# Editing a Nanobody Against a DUF559 Domain-Containing Protein

The target is a DUF559 domain-containing protein from Bacteria candidate phyla.

Target sequence: MYHRIITNANDGHKCDSISEAIIDNWLSKNKIPHERNKSYPNSKHLADWILPEKNIFVEYFGLARDSKRYDETIKLKRNICRKSGIKLIEIYPENVYPVLSLDKILKRA

Starting binder, a nanobody numbered sequentially along its chain: EVQLVESGGGLVQAGESLRLSCAASGSSGSPPFAGWYRQPPGKQREGVAAIISDDEIVYAESVKGRFAISKANAKNTVYLQMNSLRPEDTAVYYCKVFGKGGGYWGQGTQVTVSS

This is the structural model for those sequences.
């Protein structure tokens, strides 16, 4: 049924297609190679982006501090990256709004 | 506190155009982020278009090429020009701004596109 397409609408948290598009456009404008939908090691969680030349995962945590379950997932992703030697760059709403401020987070990666 | 009032919605036929306006009041300046979101019947609210940092525009893929977001020279008004409307565009349309005091939503304006 194509209404299962709602499961495509996001990770079950409203929306951040606009925020993710803003970040994706910033990465492209700054000519930073990136890929989407890469799996975490031994997990079904997907990273929002990976910077493949540097083995860096990048996540937009738009619902941080909105629910305990979401915050537990953040902790899980951090732990996976720490154990696997993967650098995790975390982007929060305050890095995107009111003014986009990704330079210090992403250009130093 | 910022208050947002959307206008310009209504009932139109498929293929027609509408222009939505979002007027902001009580603001301490032009907010750096302004965007349009919509909630189709029975669905979650989804992003449509946004201007951020006054120079970056993003669109949802489903509206790219048909919709255009803009700001007026008169500060604090954001527009959404909607061309080639389809029944799938039927939704309540909300504007959102994000400024120093946080994010603010309008009350919504209904857009209904009949075939």
């Amino acid at each position: 049924m194509y209404h299962r397409i709602i499961t495509n609408a996001n990770d079950g948290h409203k929306c951040d297609s606009i925020s993710e598009a803003i970040i994706d456009n910033w990465l492209s404008k700054n000519k930073i190679p990136h890929e989407r939908n890469k799996s975490y090691p031994n997990s079904k969680h997907l990273a929002d982006w990976i910077l493949p030349e540097k083995n860096i995962f990048v996540e937009y945590f738009g619902l941080a501090r909105d629910s305990k379950r979401y915050d537990e997932t953040i902790k899980l992703k951090r732990n996976i990256c720490r154990k696997s030697g993967i650098k995790l760059i975390e982007i929060y709403p305050e890095n995107v709004y009111p003014v986009l401020s990704l330079d210090k987070i992403l250009k130093r990666a | 506190e910022v208050q947002l009032v959307e206008s310009g919605g209504g009932l139109v036929q498929a293929g027609e155009s509408l222009r939505l306006s979002c007027a902001a009041s009580g603001s301490s300046g032009s907010p750096p982020f302004a965007g349009w979101y919509r909630q189709p019947p029975g669905k979650q609210r989804e992003g449509v278009a946004a201007i951020i940092s006054d120079d970056e525009i993003v669109y949802a893929e489903s509206v790219k090429g048909r919709f255009a977001i803009s700001k007026a020279n008169a500060k604090n008004t954001v527009y959404l020009q909607m061309n080639s409307l389809r029944p799938e565009d039927t939704a309540v349309y909300y504007c959102k701004v994000f400024g120093k005091g946080g994010g603010y939503w309008g009350q919504g304006t209904q857009v209904t596109v009949s075939s």

Structures and binding changes alike are a computational model's predictions; nothing here has been observed in an experiment.

## 1. G99→I

Problem: G99 sits in the binder's CDR3 and has no steady contact with the target. What happens if this bare glycine becomes isoleucine, a bulky greasy residue?

Solution: The replacement is predicted to be harmless, with affinity about level with the starting design, which stays the current lead. The modelled pose shifts, yet I99 finds no steady target contact either. Added grease probably counts for little where it has nothing to pack against.

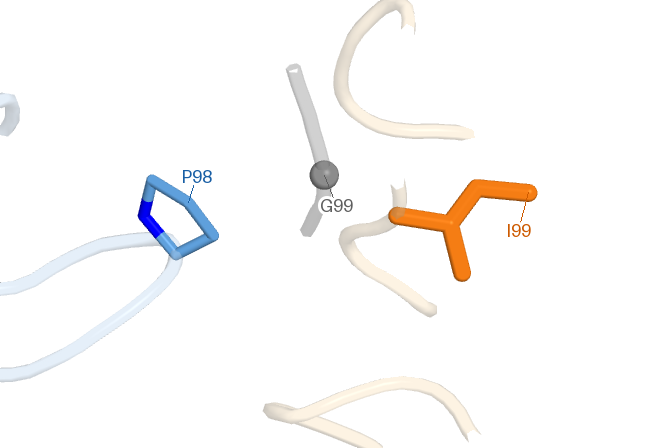
Close-up of G99→I near target residue P98, with the old side chain in gray, the new one in orange and the target in blue. Each close-up shows one of several predicted models, with close polar atoms joined by dashes; the text counts only contacts that most of the models share.

## 2. F33→R + G99→V

Problem: F33, in CDR1, packs against the target's I18 and Y97, while G99 still touches nothing steadily. Can the binder carry arginine at 33 and valine at 99?

Solution: Predicted affinity falls sharply, and the current lead stands. The model no longer settles on a reliable binding arrangement, so no new contacts can be read. Putting a charge where an aromatic ring met greasy residues is a likely cause, though the pair was not separated.

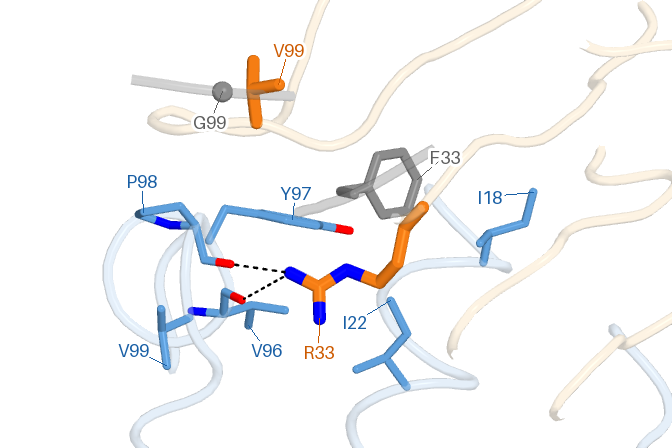
Close-up of F33→R + G99→V, with target residues I18, I22, V96, Y97, P98 and V99 drawn.

## 3. F33→K + V58→F

Problem: F33 packs on the target's I18 and Y97. V58, in CDR2, packs on I18, A21 and I22. Does the interface accept lysine at the first position and a large phenylalanine at the second?

Solution: This mutant is disfavored by the calculation, plainly though not drastically, and the lead is unchanged. Its binding pose is too uncertain to assign contacts. Lysine brings charge to a greasy spot and phenylalanine brings bulk to a position filled by a smaller side chain; either could be responsible.

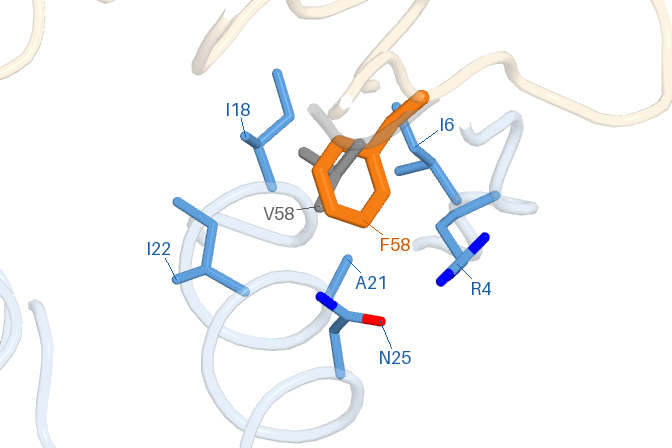
Close-up of V58→F, with target residues including I18, A21, I22 and N25 drawn.

## 4. P32→N + Y59→F

Problem: P32, in CDR1, packs on the target's P98 and V99. Y59, in CDR2, has no steady target contact. What follows from a polar asparagine at 32 and a phenylalanine, which is tyrosine without its hydroxyl, at 59?

Solution: The mutant is computed to be favorable, and both replacements carry forward in a new current lead. N32's side chain now hydrogen-bonds to the backbone of the target's P98 while still packing on V99. At 59, the binder's backbone pairs with the backbone of N8. The added hydrogen bonds plausibly help, but the two edits cannot be credited separately.

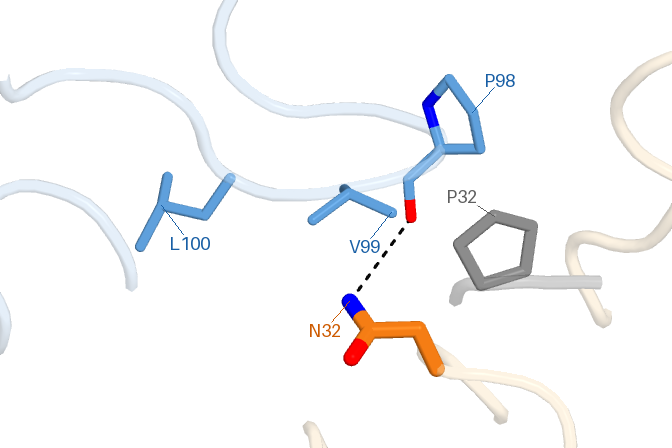
Close-up of P32→N, with target residues P98, V99 and L100 drawn.

## 5. I52→L

Problem: I52, in CDR2, packs on the target's I22. Does it matter if leucine, equally greasy and of the same size, takes its place?

Solution: The predicted effect is close to nil, so the current lead keeps I52. L52 packs on I22 just as isoleucine did, which fits a swap between such similar side chains. The backbone hydrogen bond between the binder's F59 and the target's N8 does disappear from the model, without a clear cost.

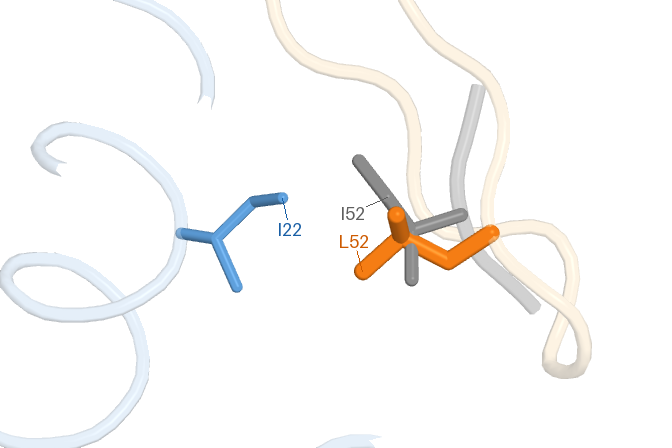
Close-up of I52→L beside target residue I22.

## 6. F59→Y + G103→F

Problem: F59 contributes a backbone-to-backbone hydrogen bond with the target's N8, and G103, in CDR3, makes no steady contact. How does the binder respond to tyrosine back at 59 together with a phenylalanine at 103?

Solution: The pair is predicted to be harmful, and the lead holds. The pose shifts: F103 gains packing on the target's Y97, but Y59 has only a slight contact with H3, and the bond with N8 is gone. R45 in the binder's framework also loses its backbone bond with H3. One new aromatic contact apparently does not repay these losses, though which edit drives the shift is unresolved.

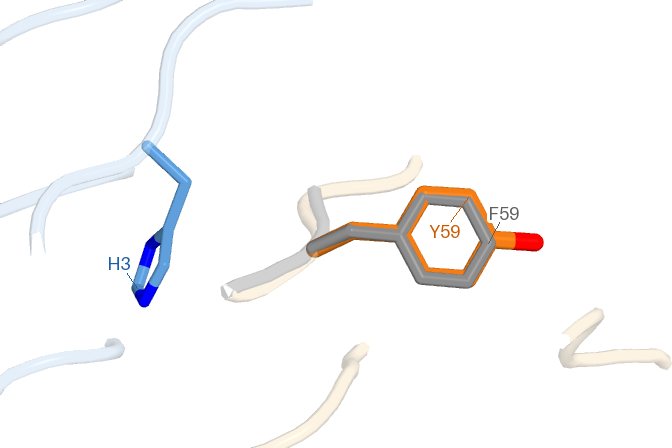
Close-up of F59→Y near target residue H3, with the old binder laid onto the new pose.

## 7. N32→Y + V58→D

Problem: N32 hydrogen-bonds to the backbone of the target's P98 and packs on V99. V58 packs on T7, I18 and A21. Could a large aromatic at 32 and an acid at 58 do these jobs?

Solution: Predicted affinity drops a long way, and neither replacement is kept. The model offers no dependable placement for this mutant. Aspartate's negative charge is a poor match for the greasy I18 and A21, which may explain much of the fall, but the tyrosine at 32 remains a second suspect.

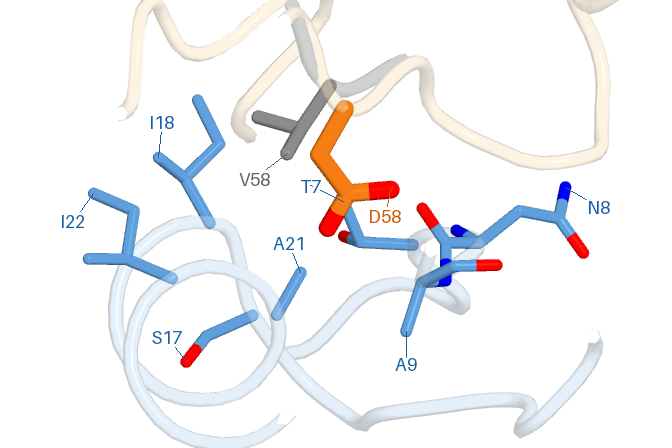
Close-up of V58→D laid onto the earlier design's pose, with target residues including T7, I18, A21 and I22 drawn.

## 8. F33→V + F59→K

Problem: F33 packs on the target's I18, I22 and Y97, and F59 holds its backbone bond with N8. Is valine enough at 33 if lysine sits at 59?

Solution: The calculation strongly disfavors the combination, leaving the current lead in place. Again the binding arrangement is too unsure to read. Valine is greasy but much smaller than phenylalanine and has no ring, so it may leave the contact with I18, I22 and Y97 underfilled. Lysine's contribution cannot be ruled out.

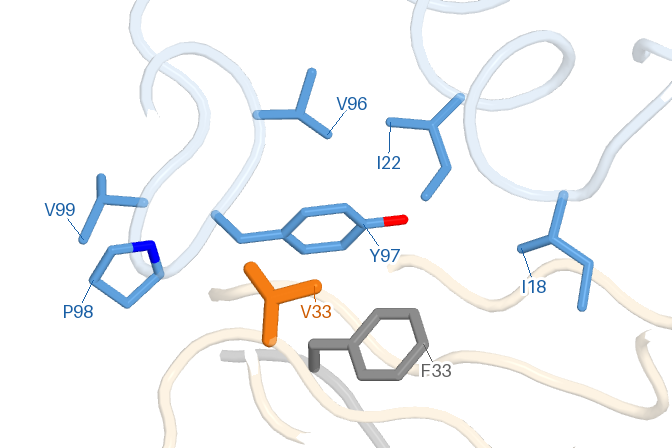
Close-up of F33→V, with target residues I18, I22, V96, Y97, P98 and V99 drawn.

## 9. I57→R + F59→W

Problem: I57, in CDR2, only grazes the target's N10, while F59 has the backbone bond with N8. What do a long charged side chain at 57 and a bigger aromatic at 59 bring?

Solution: The predicted effect is negative, and the lead does not change. In a shifted pose, R57 only grazes N25 and W59 has no steady contact. The salt bridge between the binder's E61 and the target's K14 is also lost. Losing that charge pairing and the N8 bond is a reasonable explanation, but it belongs to the pair.

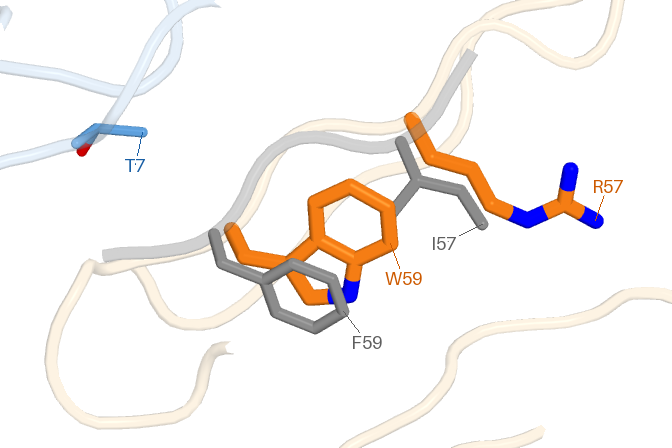
Close-up of I57→R + F59→W near target residue T7.

## 10. E56→D + F59→N

Problem: E56, in CDR2, forms a salt bridge with the target's K29 and both hydrogen-bonds to and packs on N25. F59 keeps its backbone bond with N8. What if 56 gets a shorter acid and 59 a small polar residue?

Solution: Predicted affinity rises, so D56 and N59 join N32 in the new current lead. The contacts do not readily explain it: D56 makes only a marginal contact with K29, and the binder's Y37 and R45 lose contacts with Y2 and H3. On the other side, N59 retains the backbone bond with N8 and V58 adds packing on I22. The gain belongs to the pair, with its cause left open.

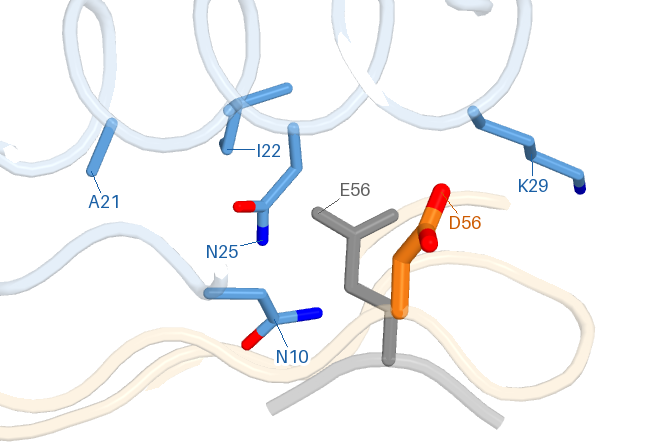
Close-up of E56→D, with target residues N10, A21, I22, N25 and K29 drawn.

## 11. F33→R + F98→G

Problem: F33 packs on the target's I22 and Y97, and F98, in CDR3, packs on Y97 and P98. Can the binder give up both rings, one for a charge and one for no side chain at all?

Solution: This is computed to be highly unfavorable, and the lead retains both phenylalanines. No trustworthy pose emerges. Two aromatic side chains that met the target's Y97 are gone at once, a likely reason for the collapse, though the split between them is unknown.

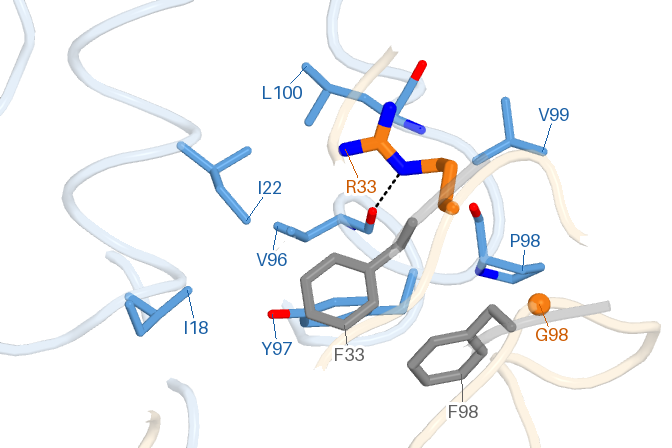
Close-up of F33→R + F98→G, with target residues including I22, V96, Y97 and P98 drawn.

## 12. N59→Y

Problem: N59 takes part in a backbone-to-backbone hydrogen bond with the target's N8. Does the side chain matter when the starting design's tyrosine returns on its own?

Solution: Hardly, by this prediction: the two rank about equal, and the current lead keeps N59. Y59 preserves the same bond with N8. Because that bond runs through the backbone, it can survive a change of side chain.

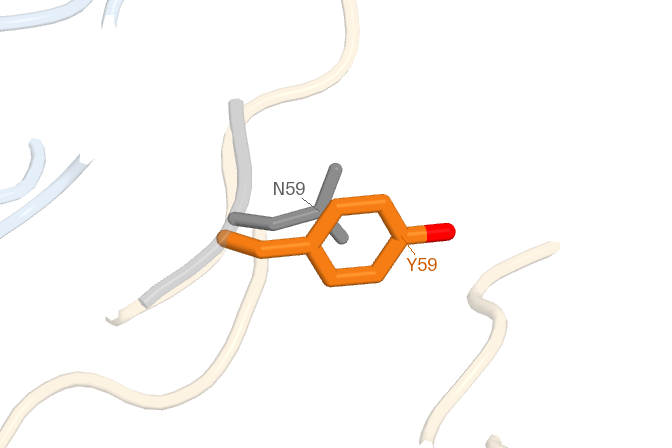
Close-up of N59→Y, where no target residue is close enough to be drawn.

## 13. N32→F + D56→Y

Problem: N32 now packs on the target's V99, and D56 only skims K29. Would aromatic rings at both positions find more to hold?

Solution: The predicted effect is strongly negative, and both replacements are dropped. The modelled complex is too uncertain to show what the rings touch. Phenylalanine removes asparagine's polar group, and tyrosine removes the acid facing a lysine; bulk could also be at fault, and the pairing hides which matters.

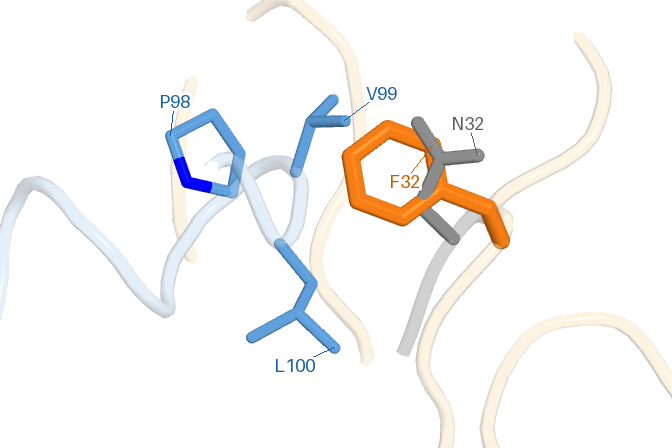
Close-up of N32→F laid onto the earlier design's pose, with target residues P98, V99 and L100 drawn.

## 14. D56→P + F98→Y

Problem: D56 has its slight contact with the target's K29, while F98 packs on Y97 and P98. How do a proline at 56 and a hydroxyl-bearing ring at 98 fare?

Solution: Badly, with a large predicted loss, so the lead remains as it was. The contacts do not explain this. Y98 still packs on Y97 and P98, P56 packs on N10, and the binder's I52 even gains V96 and Y97. The loss of the acid near K29 is one candidate, but a fuller contact list clearly does not guarantee a better prediction.

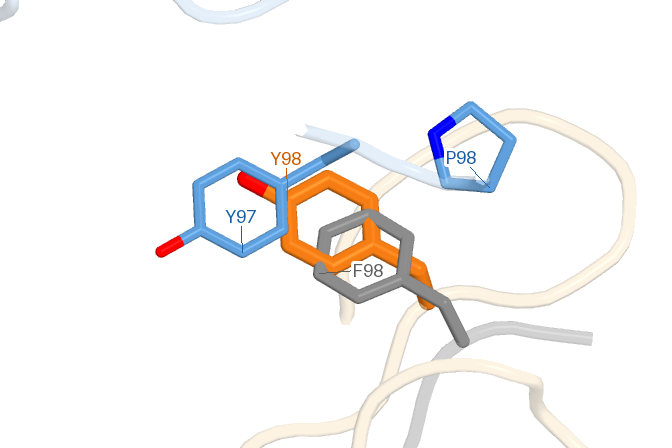
Close-up of F98→Y beside target residues Y97 and P98.

## 15. V58→S + F98→K

Problem: V58 packs on the target's T7, I18, A21 and I22, and F98 on Y97 and P98. Can small polar serine and charged lysine replace these two greasy side chains?

Solution: The mutant is heavily disfavored by the calculation, and V58 and F98 stay in the lead. No confident contacts can be assigned. Both edits swap greasy packing for polarity or charge, which plausibly weakens the fit, but they were made together.

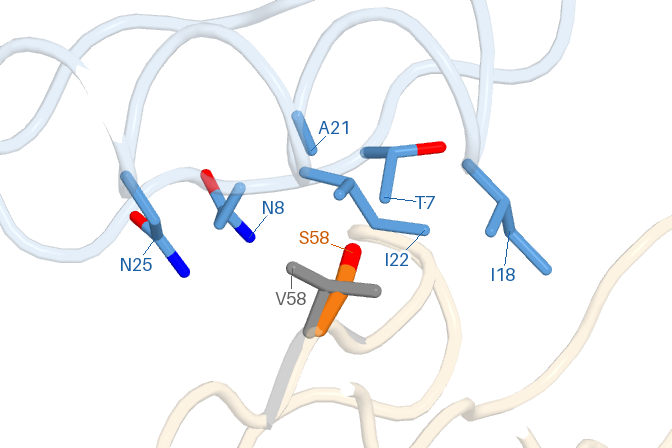
Close-up of V58→S laid onto the earlier design's pose, with target residues including T7, I18, A21 and I22 drawn.

## 16. A50→Q

Problem: A50, in CDR2, is a tiny side chain packed on the target's I18. Is there room for glutamine, which is longer and polar?

Solution: Apparently not: predicted affinity falls steeply, and A50 is retained. The model loses its grip on the pose. This replacement was made alone, so the loss is its own; extra size, polarity or both probably clash with the tight greasy contact at I18.

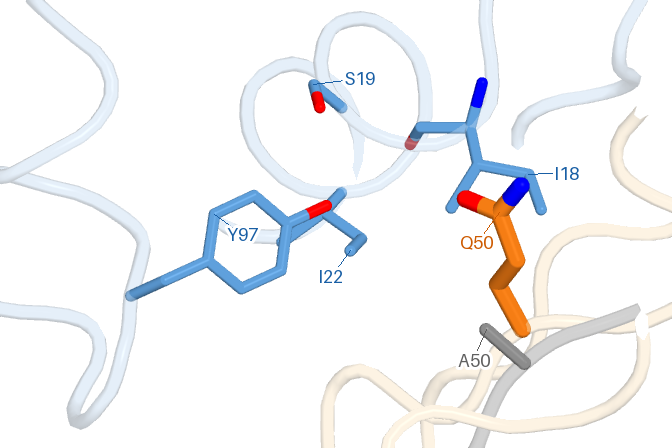
Close-up of A50→Q laid onto the earlier design's pose, with target residues I18, S19, I22 and Y97 drawn.

## 17. I57→P

Problem: I57 makes a hydrogen bond from its backbone to the target's N25. What does proline, whose ring stiffens the chain, do here?

Solution: The replacement is computed to be favorable, and P57 enters the new current lead. P57 itself merely brushes N10, and the bond to N25 is gone. Elsewhere, N32's side chain regains its hydrogen bond to the backbone of P98, and I52 adds packing on V96 and Y97. Those gains may outweigh the local loss.

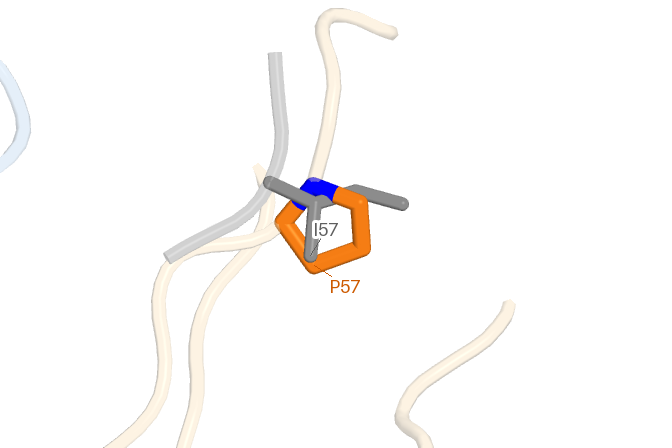
Close-up of I57→P, where no target residue is close enough to be drawn.

## 18. I52→L + V58→Q

Problem: I52 now packs on the target's I22, V96 and Y97, and V58 on T7, I18, A21 and I22. Does the interface tolerate leucine at 52 with glutamine at 58?

Solution: Predicted affinity falls far, and the lead is untouched. The pose becomes unreliable. Since I52→L alone was nearly neutral in an earlier lead, suspicion leans toward the polar glutamine among greasy neighbors, although I52 has more contacts to lose now.

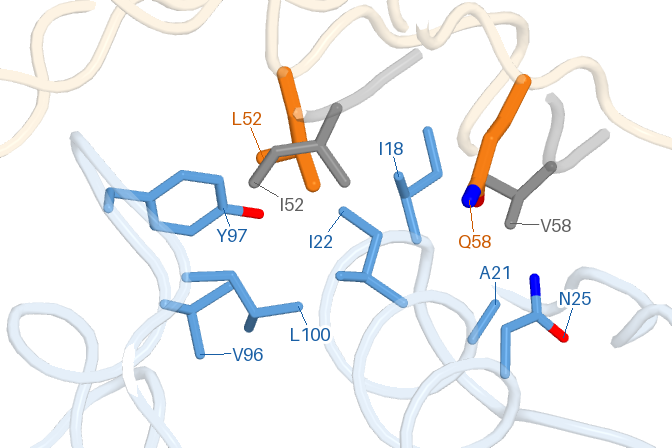
Close-up of I52→L + V58→Q, with target residues including I18, A21, I22, V96 and Y97 drawn.

## 19. V58→T + F98→V

Problem: V58 packs on the target's T7, I18, A21 and I22, and F98 on Y97 and P98. Are near-valine threonine and ringless valine close enough substitutes?

Solution: Together they are predicted to be very harmful, and the current lead keeps both original residues. The model finds no secure arrangement. Threonine matches valine in size but adds a hydroxyl, and valine is smaller than phenylalanine, so lost greasy contact is a fair inference at either site.

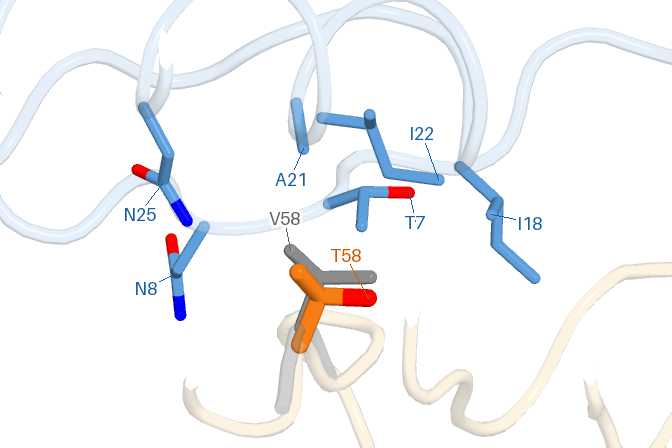
Close-up of V58→T laid onto the earlier design's pose, with target residues including T7, I18, A21 and I22 drawn.

## The overall best design

The best design is the lead from mutant 17. It differs from the start by P32→N, E56→D, I57→P and Y59→N, and its predicted affinity is far higher, on an interface modelled with moderate confidence.

Final binder sequence: EVQLVESGGGLVQAGESLRLSCAASGSSGSPNFAGWYRQPPGKQREGVAAIISDDDPVNAESVKGRFAISKANAKNTVYLQMNSLRPEDTAVYYCKVFGKGGGYWGQGTQVTVSS

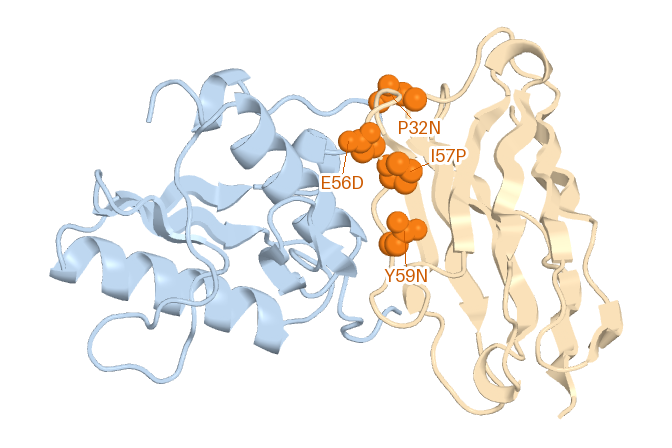
The whole final complex, with the target in pale blue, the binder in pale orange and the side chains that differ from the start as orange spheres.

## What this target wants from a binder

The predictions favor a greasy core. The binder's F33 and F98 meet the target's Y97, with I22 and P98 alongside, and phenylalanine is the safest choice at both. Arginine, lysine and valine at 33, and glycine, lysine, valine and even tyrosine at 98, all appear in losing mutants, though always with a second edit.

V58 and A50 face the helix residue I18. At 58, a mid-sized greasy side chain is favored: phenylalanine, aspartate, serine, glutamine and threonine all came in losing pairs. At 50, small is favored, and here the glutamine result stands alone. At 52, isoleucine or leucine appears to serve, at least by the single test of leucine.

Around this core, polar contacts help to frame the interface. At 32, asparagine can reach the backbone of P98, while tyrosine and phenylalanine appear only in poor mutants. At 56, an acid near K29 is the cautious choice, and aspartate arrived in a winning pair; in the final model, though, it is the neighboring D55 that forms the salt bridge with K29. Position 59 works mainly through its backbone bond with N8, so asparagine and tyrosine rank alike, while lysine and tryptophan came only in losing pairs. Proline is favored at 57. E61, whose salt bridge with K14 was missing from one weaker mutant, looks worth keeping, although it was never edited itself.

What to avoid, then, is charge or polarity in the greasy core, bulk at 50, and trust in contact counts alone: some predicted gains and losses here have no clear explanation in the contacts.